Interviewer: We have two chains on the table, a target and a nanobody, each numbered straight along the sequence shown rather than by an antibody scheme.
Target, an adaptor protein from unclassified Nitrospirota, possibly one domain of it: MPTEITTTGTDTGLDARVIVFNCECHTYQQVIALFCQYIPGMTSSKAFELAWEIDHDGEAVVFAGPLKQAEEIAAKLAGGGLRVAVQ
Starting nanobody: QVQLVESGGGLVQAGGSLRLSCAASGYTDSISRVGWYRQAPGKERELVAGIIESEGLIYYADSVKGRFTISRDNAKNTVYLQMNSLKPEDTAVYYCAARDSSRYRYVYWGQGTQVTVSS

A model of the two together, with the target as the first chain:
Amino acid sequence: MPTEITTTGTDTGLDARVIVFNCECHTYQQVIALFCQYIPGMTSSKAFELAWEIDHDGEAVVFAGPLKQAEEIAAKLAGGGLRVAVQ
Amino acid sequence: QVQLVESGGGLVQAGGSLRLSCAASGYTDSISRVGWYRQAPGKERELVAGIIESEGLIYYADSVKGRFTISRDNAKNTVYLQMNSLKPEDTAVYYCAARDSSRYRYVYWGQGTQVTVSS
Repeated sequence: MPTEITTTGTDTGLDARVIVFNCECHTYQQVIALFCQYIPGMTSSKAFELAWEIDHDGEAVVFAGPLKQAEEIAAKLAGGGLRVAVQ
Repeated sequence: QVQLVESGGGLVQAGGSLRLSCAASGYTDSISRVGWYRQAPGKERELVAGIIESEGLIYYADSVKGRFTISRDNAKNTVYLQMNSLKPEDTAVYYCAARDSSRYRYVYWGQGTQVTVSS
């Protein structure tokens, strides 16, 4: 299945956000590993909290920062099979 | 369909202990990934502890690690939170929540139980 990244962009100069959605397609251990590998400053404890939030609330913001960095992170997470958007 | 009922809250002195229970009733075959949250007045609800049975994972927030223990009794469909060495900052309403794996993105919530820790 093709990897999809949705970018809505903003011209306000505010941080871009990387949002991961629940897809019921990964274990917690897989999601934690992807977050720790590709998101700067990520800890396994925070990655678990995000995975839990995605599982229970349906989505979570996993990174906020410069648009180019957000797009790079989103591409790497999507390459791991996660459903991702940049807003 | 499924009901979660918390119990075991109350007033306790700092340094004391409480054991919270989250009893599930109804059609519980699909209930998993049970977690305890707490919400203090004026604060956002936070995940305190969670259990992922299928992966053998247990999570604790840093603020409670070493003091709180989550466990499950499958025969009683009950998840426990043993809270030791309680501090006034642990004062909150404690909620349990569980995923229903048979329903897309569905979570059951209990009504909450008050824990008050006095100095």
How does the starting design sit?

Designer: First, a caution: the structures and the binding outcomes here are all computed, and none is measured. In the model, the nanobody covers target helices carrying Tyr28, Phe48, Trp52 and Asp55, and reaches a loop with Glu24. From CDR1, binder Arg33 forms a salt bridge with target Asp55. From CDR3, Arg99 bridges both Glu24 and Asp55. In CDR2, Ile52 lies against Tyr28, Phe48 and Trp52, while Leu57 covers Gln29 and Phe48. Glu55 hydrogen-bonds to the backbone of Tyr28 and Gln29. So there is a greasy centre with an acidic edge.

Interviewer: Take three CDR2 substitutions together: Ile52Val, Glu53Thr and Tyr59Asn. What is at stake?

Designer: Ile52 sits on the greasy centre, and Glu53 has no steady target contact. Tyr59 rests on target Phe48 and Glu49 and hydrogen-bonds to Glu49. This variant scores above the start and becomes the working design. Val52 keeps all three of Ile52's neighbours, and Thr53 still touches nothing steadily. Asn59 now hydrogen-bonds to Ser45, side chain and backbone, while staying against Phe48. A small polar side chain plausibly suits that serine, though the three changes can't be separated.

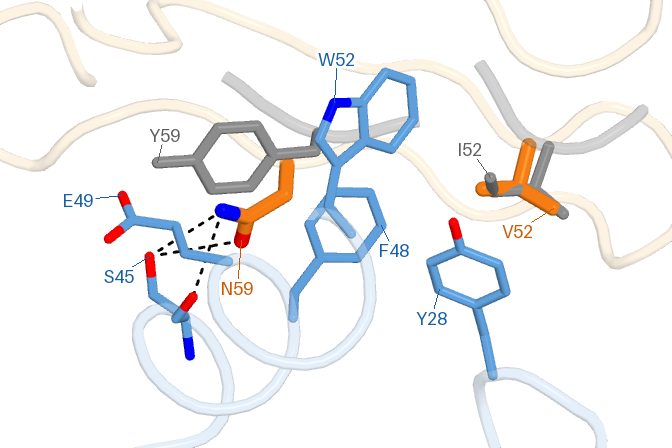
Tyr59Asn and Ile52Val near target Tyr28, Ser45, Phe48, Glu49 and Trp52, with old side chains gray, new ones orange and target residues blue. Dashes in these pictures mark polar contacts in a single prediction; the text goes by what most predictions agree on, which may be fewer bonds.

Interviewer: On that working design, try Arg33Phe, Asn59Lys and Arg99Lys.

Designer: Arg33 holds Asp55 and lies against Tyr28 and Trp52. Asn59 has its Ser45 bonds, and Arg99 bridges Glu24 and Asp55. The variant scores far below the working design. The model no longer settles on a reliable placement, so new contacts can't be read. One likely factor is that Phe33 has no charge to offer Asp55, but three positions change at once.

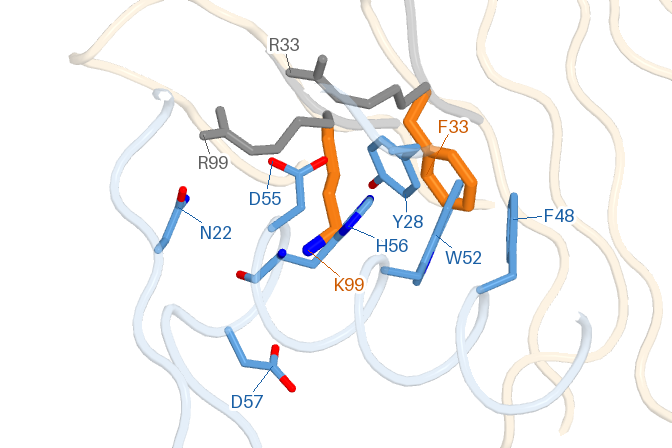
Arg99Lys and Arg33Phe, with the variant laid onto the earlier design's pose, near target Tyr28, Trp52, Asp55 and His56.

Interviewer: Now Asn59Thr with Arg99Ile. Both residues have polar partners, don't they?

Designer: They do: Asn59 bonds to Ser45, and Arg99 bridges Glu24 and Asp55 while lying against His56. With both replaced, the score drops far below the working design, and the predicted docking becomes unreliable. Isoleucine is uncharged and can't form either salt bridge, which probably hurts. Thr59's share is unknown.

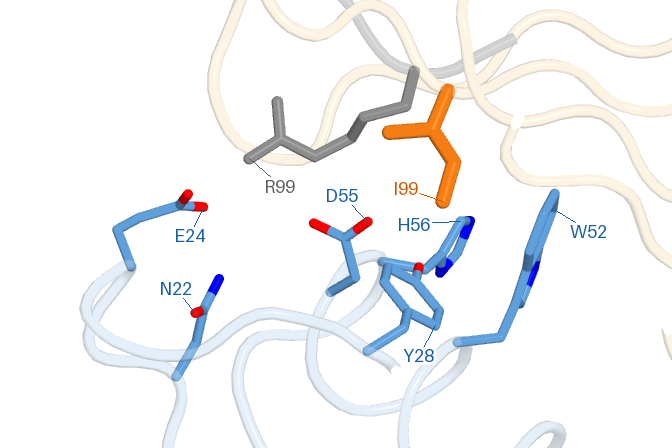
Arg99Ile near target Glu24, Trp52, Asp55 and His56.

Interviewer: What about Gly35Leu, Leu57Ser and Asn59Phe?

Designer: Gly35, in CDR1, only grazes Trp52. Leu57 covers Tyr28, Gln29 and Phe48, and Asn59 bonds to Ser45. Far below the working design is where this one scores, again without a placement to trust. A plausible reason is that polarity is swapped at both CDR2 sites: serine replaces a greasy residue, and phenylalanine a polar one. Leu35 may contribute too.

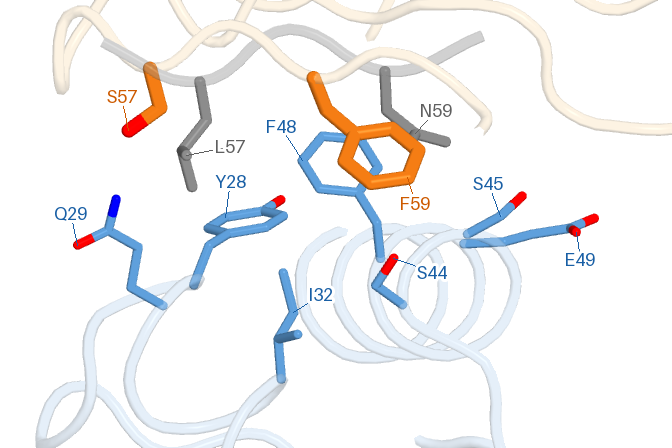
Asn59Phe and Leu57Ser near target Tyr28, Gln29, Ser45 and Phe48.

Interviewer: Gly35 again, this time as Gly35Asp, alongside Asn59Leu?

Designer: The old contacts are the same: a light touch on Trp52 from Gly35, and hydrogen bonds to Ser45 from Asn59. The pair scores far below the working design, and the model can't place it dependably. Leu59 can't replace the side-chain hydrogen bonds, a likely cost, but Asp35 also puts bulk and charge where there was only glycine.

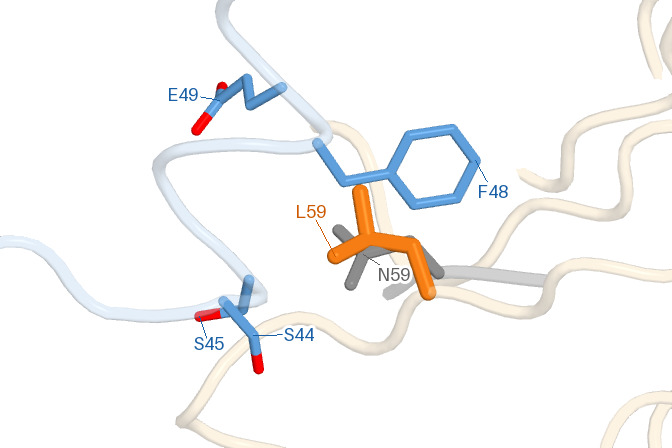
Asn59Leu near target Ser45, Phe48 and Glu49.

Interviewer: Suppose Asn59 stays, and the substitutions are Gly35Leu and Arg105Thr.

Designer: Arg105, in CDR3, hydrogen-bonds to the backbone of target Asp57 and lies against Asp57 and Gly58. Gly35 is still just brushing Trp52. This variant also lands far below the working design, with no dependable pose to inspect. Threonine is shorter than arginine and uncharged, so losing the reach to Asp57 is one candidate; added bulk at position 35 is another.

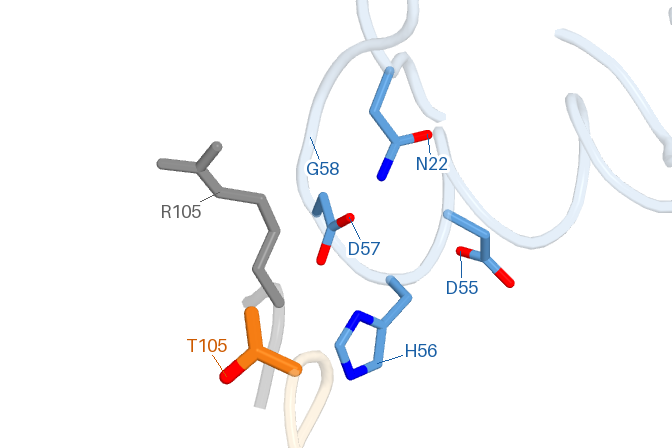
Arg105Thr near target Asp55, His56, Asp57 and Gly58.

Interviewer: Next, Arg33Leu, Gly50Ile and Val107Ser, one from each CDR.

Designer: Arg33 bridges Asp55 and rests on Tyr28 and Trp52. Gly50 lightly meets Phe48 and Trp52, and Val107 lightly meets His56. Together the changes score far below the working design, and the binding mode is lost to the model. Leu33 is greasy enough for Trp52 but offers Asp55 no charge, which may be the larger problem.

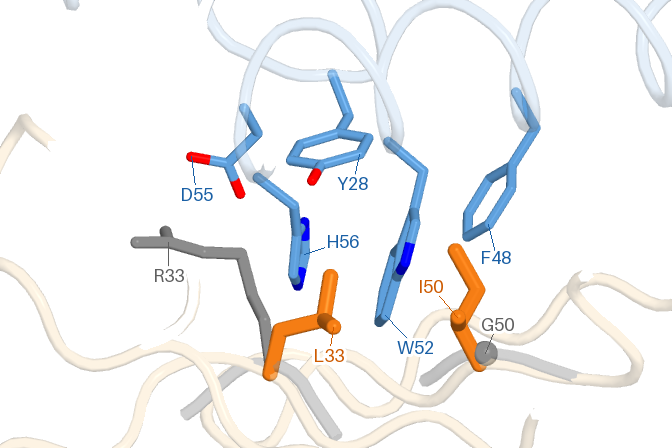
Arg33Leu and Gly50Ile, with the variant laid onto the earlier design's pose, near target Tyr28, Phe48, Trp52 and Asp55.

Interviewer: Val52Thr and Asn59Gly are both quite small changes. How do they fare?

Designer: Val52 lies against Tyr28, Phe48 and Trp52, and Asn59 bonds to Ser45. Small or not, they score far below the working design, and no trustworthy arrangement emerges. Glycine has no side chain with which to bond Ser45, and threonine brings polarity to a greasy spot. Either could be responsible.

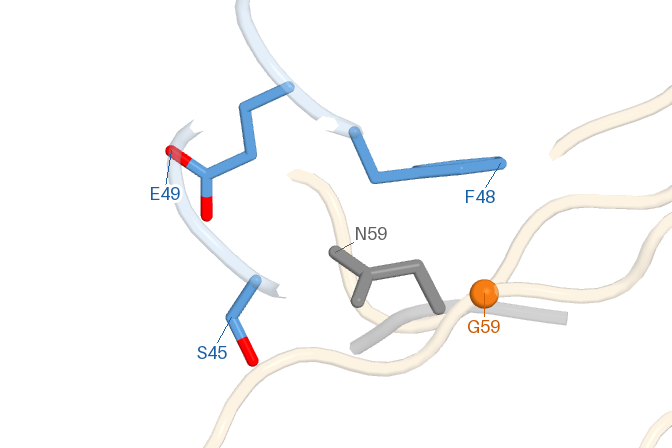
Asn59Gly near target Ser45, Phe48 and Glu49.

Interviewer: Arg33Trp, Leu57Ala and Tyr104Ser come next.

Designer: Arg33 has its bridge to Asp55, Leu57 covers Tyr28, Gln29 and Phe48, and Tyr104 in CDR3 just meets Glu24. The variant scores below the working design, this time in a readable but different pose. Trp33 lies against Phe48, Glu49 and Trp52. Ala57 keeps only Tyr28, while Ser104 reaches Trp52 and Asp57. The aromatic ring finds greasy company, but the Asp55 bridge is gone, a likely cost.

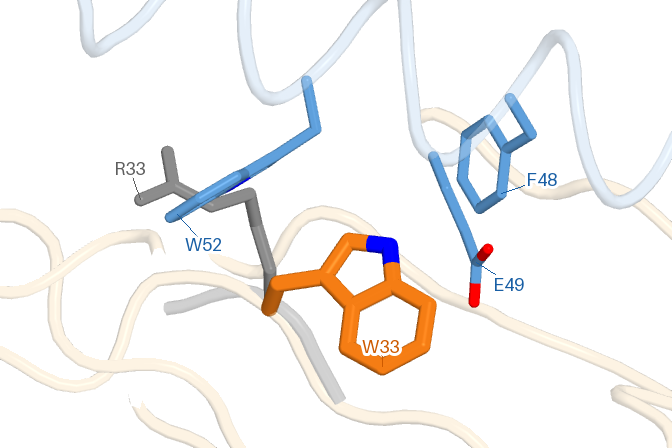
Arg33Trp near target Phe48, Glu49 and Trp52, with the old binder laid onto the new pose.

Interviewer: And Arg33His, Glu55Phe and Arg99Tyr?

Designer: Arg33 and Arg99 both bridge Asp55, and Arg99 also bridges Glu24. Glu55 hydrogen-bonds to the backbone of Tyr28 and Gln29. Replacing all three scores far below the working design, and the model offers no pose worth reading. Much of the positive charge facing the target's acids disappears, which is a reasonable suspect, but Glu55's bonds are at risk as well.

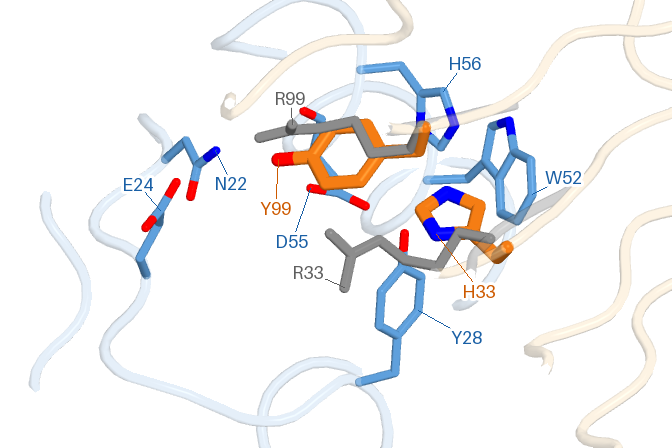
Arg33His and Arg99Tyr, with the variant laid onto the earlier design's pose, near target Glu24, Tyr28, Trp52 and Asp55.

Interviewer: Keep Arg33 now, and make Val34His with Arg99Lys.

Designer: Val34, in CDR1, has only slight contact with Trp52. Arg99 bridges Glu24 and Asp55 and lies against Asp55 and His56. The result scores above the working design and replaces it. Lys99 keeps the Asp55 bridge and the His56 contact but gives up Glu24. Binder Arg103 gains a backbone hydrogen bond to Glu24, while His34 still only skims Trp52. Retained positive charge fits Asp55, but the contacts don't clearly explain the gain.

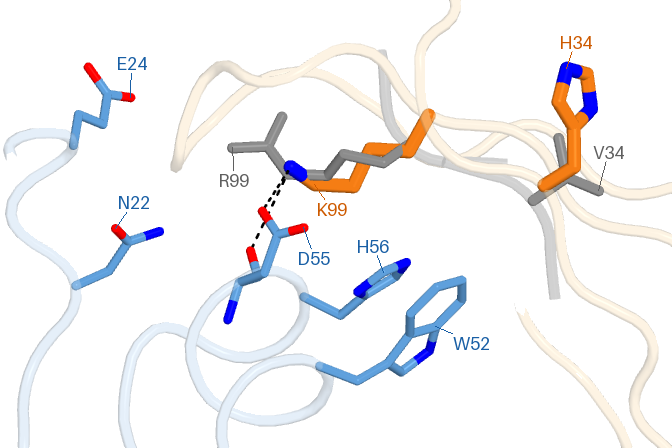
Arg99Lys and Val34His near target Glu24, Trp52, Asp55 and His56.

Interviewer: From that new working design, consider Leu57Ala, Ser101Thr and Tyr104Lys.

Designer: Leu57 lies against Tyr28 and Gln29. Ser101 and Tyr104, both in CDR3, make only marginal contact: Ser101 with Glu24 and Asp55, Tyr104 with Glu24. The score falls far below the working design, and the interface can't be modelled with assurance. Alanine offers less greasy surface than leucine, a possible cause, though the CDR3 changes could matter too.

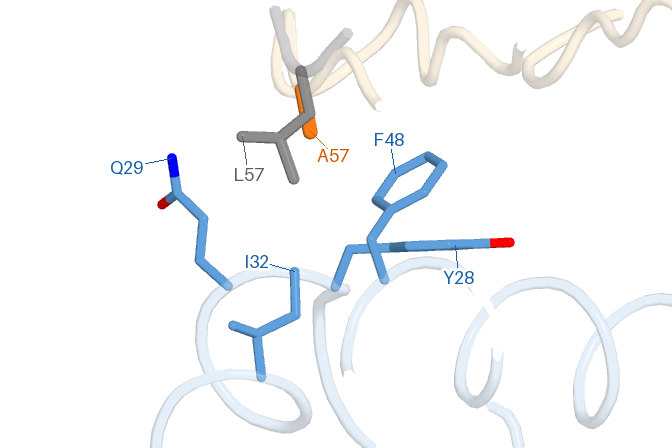
Leu57Ala near target Tyr28, Gln29, Ile32 and Phe48.

Interviewer: Here is a run along the CDR3 tip: Ser102Leu, Arg103Gly and Tyr104Pro.

Designer: Arg103 does most there. Its side chain hydrogen-bonds to the backbone of Asn22, its own backbone bonds to Glu24, and it sits uncomfortably near the target's like-charged Arg83. Ser102 and Tyr104 only skim Glu24. The variant scores below the working design. None of the three new residues holds a steady target contact. Glycine has no side chain to replace arginine's, so the tip probably loses its grip there.

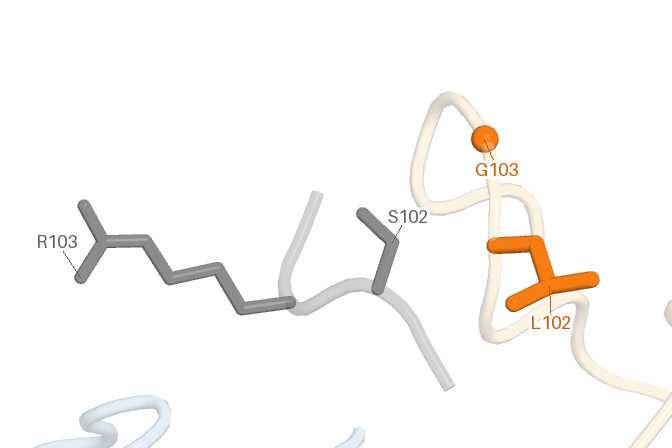
Arg103Gly and Ser102Leu, with the old binder laid onto the new pose and no target residue close enough to be drawn.

Interviewer: Then Ile51Trp, Ser101Gly and Val107Ile.

Designer: All three start with slight contacts: Ile51 with Trp52, Ser101 with Glu24 and Asp55, and Val107 with His56. This combination scores above the working design and is carried forward. Trp51 still only brushes Trp52, and Gly101 only brushes Glu24. Ile107, however, now sits firmly against His56. Its larger greasy side chain may help, but the credit can't be divided.

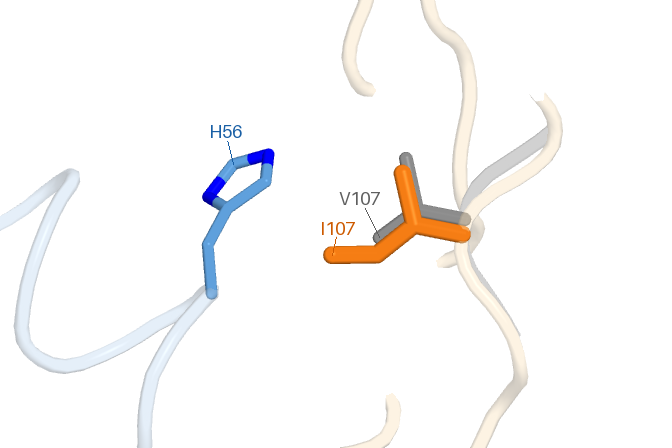
Val107Ile near target His56.

Interviewer: With those in place, what of Gly50Ser, Arg103Lys and Tyr104Arg?

Designer: Gly50 lightly meets Phe48 and Trp52. Arg103 rests on Glu24 and bonds to it through its backbone, and Tyr104 also skims Glu24. The variant scores far below the working design, with no settled pose. Lys103 keeps the positive charge, so the old contacts don't explain so large a fall.

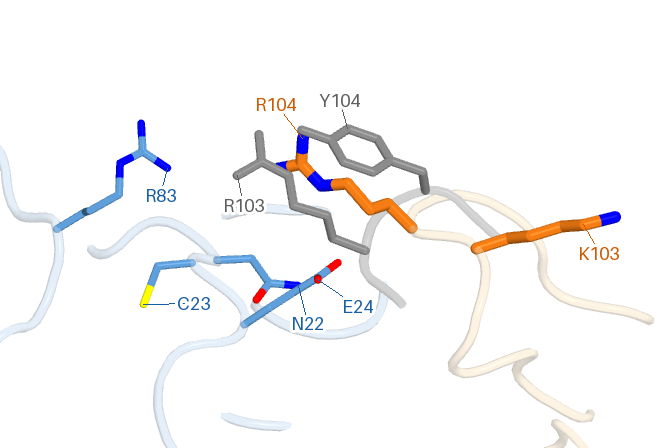
Tyr104Arg and Arg103Lys, with the variant laid onto the earlier design's pose, near target Asn22, Glu24 and Arg83.

Interviewer: Could the greasy centre take an aromatic? Try Val52Tyr with Gly101His.

Designer: Val52 touches Tyr28, Phe48 and Trp52, while Gly101 makes slight contact with Glu24. The pair scores far below the working design, and its docking can't be predicted reliably. Tyrosine is much bulkier than valine, so crowding is a fair guess, with His101 as a second unknown.

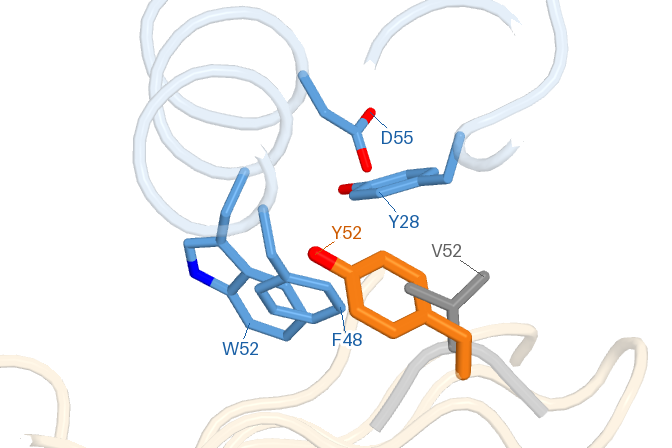
Val52Tyr, with the variant laid onto the earlier design's pose, near target Tyr28, Phe48, Trp52 and Asp55.

Interviewer: Leu57Lys, Gly101Val and Ser102Ala?

Designer: Leu57 covers Tyr28 and Gln29; Gly101 and Ser102 just reach Glu24. Once more the score is far below the working design, and the model finds no convincing arrangement. Lys57 puts a charge where a greasy side chain had been, which is probably unfavourable. The CDR3 pair may also play a part.

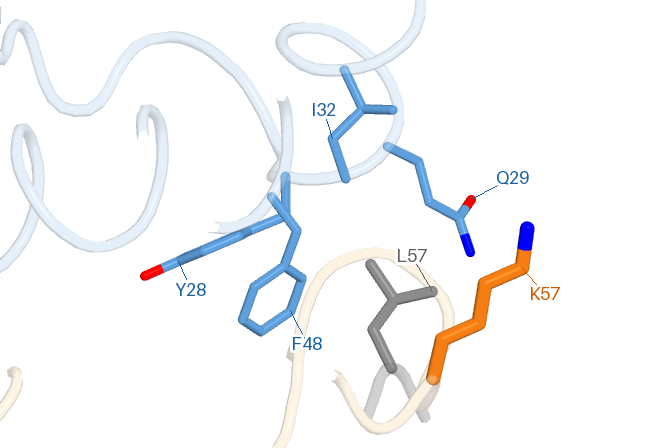
Leu57Lys, with the variant laid onto the earlier design's pose, near target Tyr28, Gln29, Ile32 and Phe48.

Interviewer: Finally, His34Met, Lys99Arg and Arg103Pro.

Designer: His34 skims Trp52, Lys99 bridges Asp55 and lies against His56, and Arg103 holds Glu24. This variant scores below the working design. Arg99 keeps the Asp55 bridge and the His56 contact, and Met34 merely skims Trp52. Pro103 has no steady contact, so losing the hold on Glu24 is the likeliest visible reason.

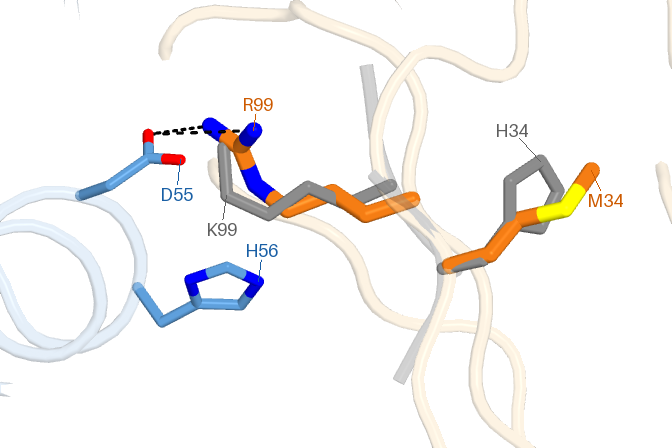
Lys99Arg and His34Met near target Asp55 and His56.

Interviewer: So which design stands at the end?

Designer: The one carrying Val52, Thr53, Asn59, His34, Lys99, Trp51, Gly101 and Ile107. It scores far above the start, and its interface is predicted with confidence.
Final design: QVQLVESGGGLVQAGGSLRLSCAASGYTDSISRHGWYRQAPGKERELVAGWVTSEGLINYADSVKGRFTISRDNAKNTVYLQMNSLKPEDTAVYYCAAKDGSRYRYIYWGQGTQVTVSS

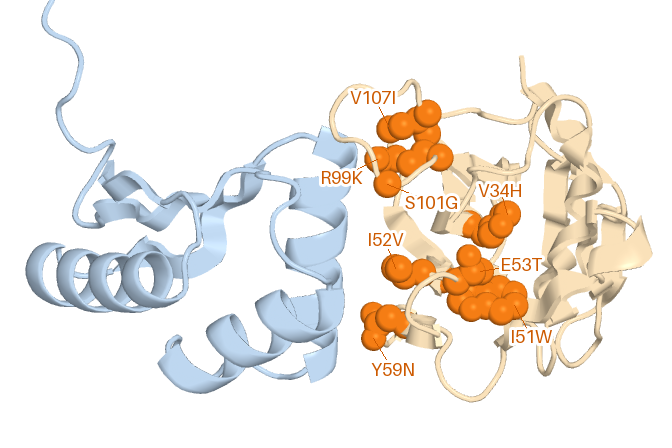
The whole final complex, with the target pale blue, the binder pale orange and the side chains that differ from the start as orange spheres.

Interviewer: What does this target want from a binder?

Designer: The predictions favor positive charge facing Asp55. Arg33 stays throughout, and Phe, Leu, Trp and His there all score lower. At position 99, Lys appears in the best design and Arg also makes the bridge, while variants with Ile or Tyr fall far below.

They favor a compact greasy residue at 52, against Tyr28, Phe48 and Trp52. Val serves there, while variants with Thr or Tyr do badly. Leu57 should stay greasy and full-sized, since Ser, Ala and Lys all come with losses. At 107, Ile suits His56.

Position 59 favors Asn, beside Ser45 and Phe48; Lys, Thr, Phe, Leu and Gly all accompany large drops. Glu55 is worth keeping for its bonds to the target backbone, and Arg103 for its hold on Glu24. Gly35 and Gly50 are best left without side chains, and Arg105 left alone.

The doubt is that every variant combines substitutions, so no single position is proven decisive, even in the model. What to avoid is clearer as a pattern: removing charge near Asp55, putting polar or bulky groups into the greasy centre, and trading away Asn59.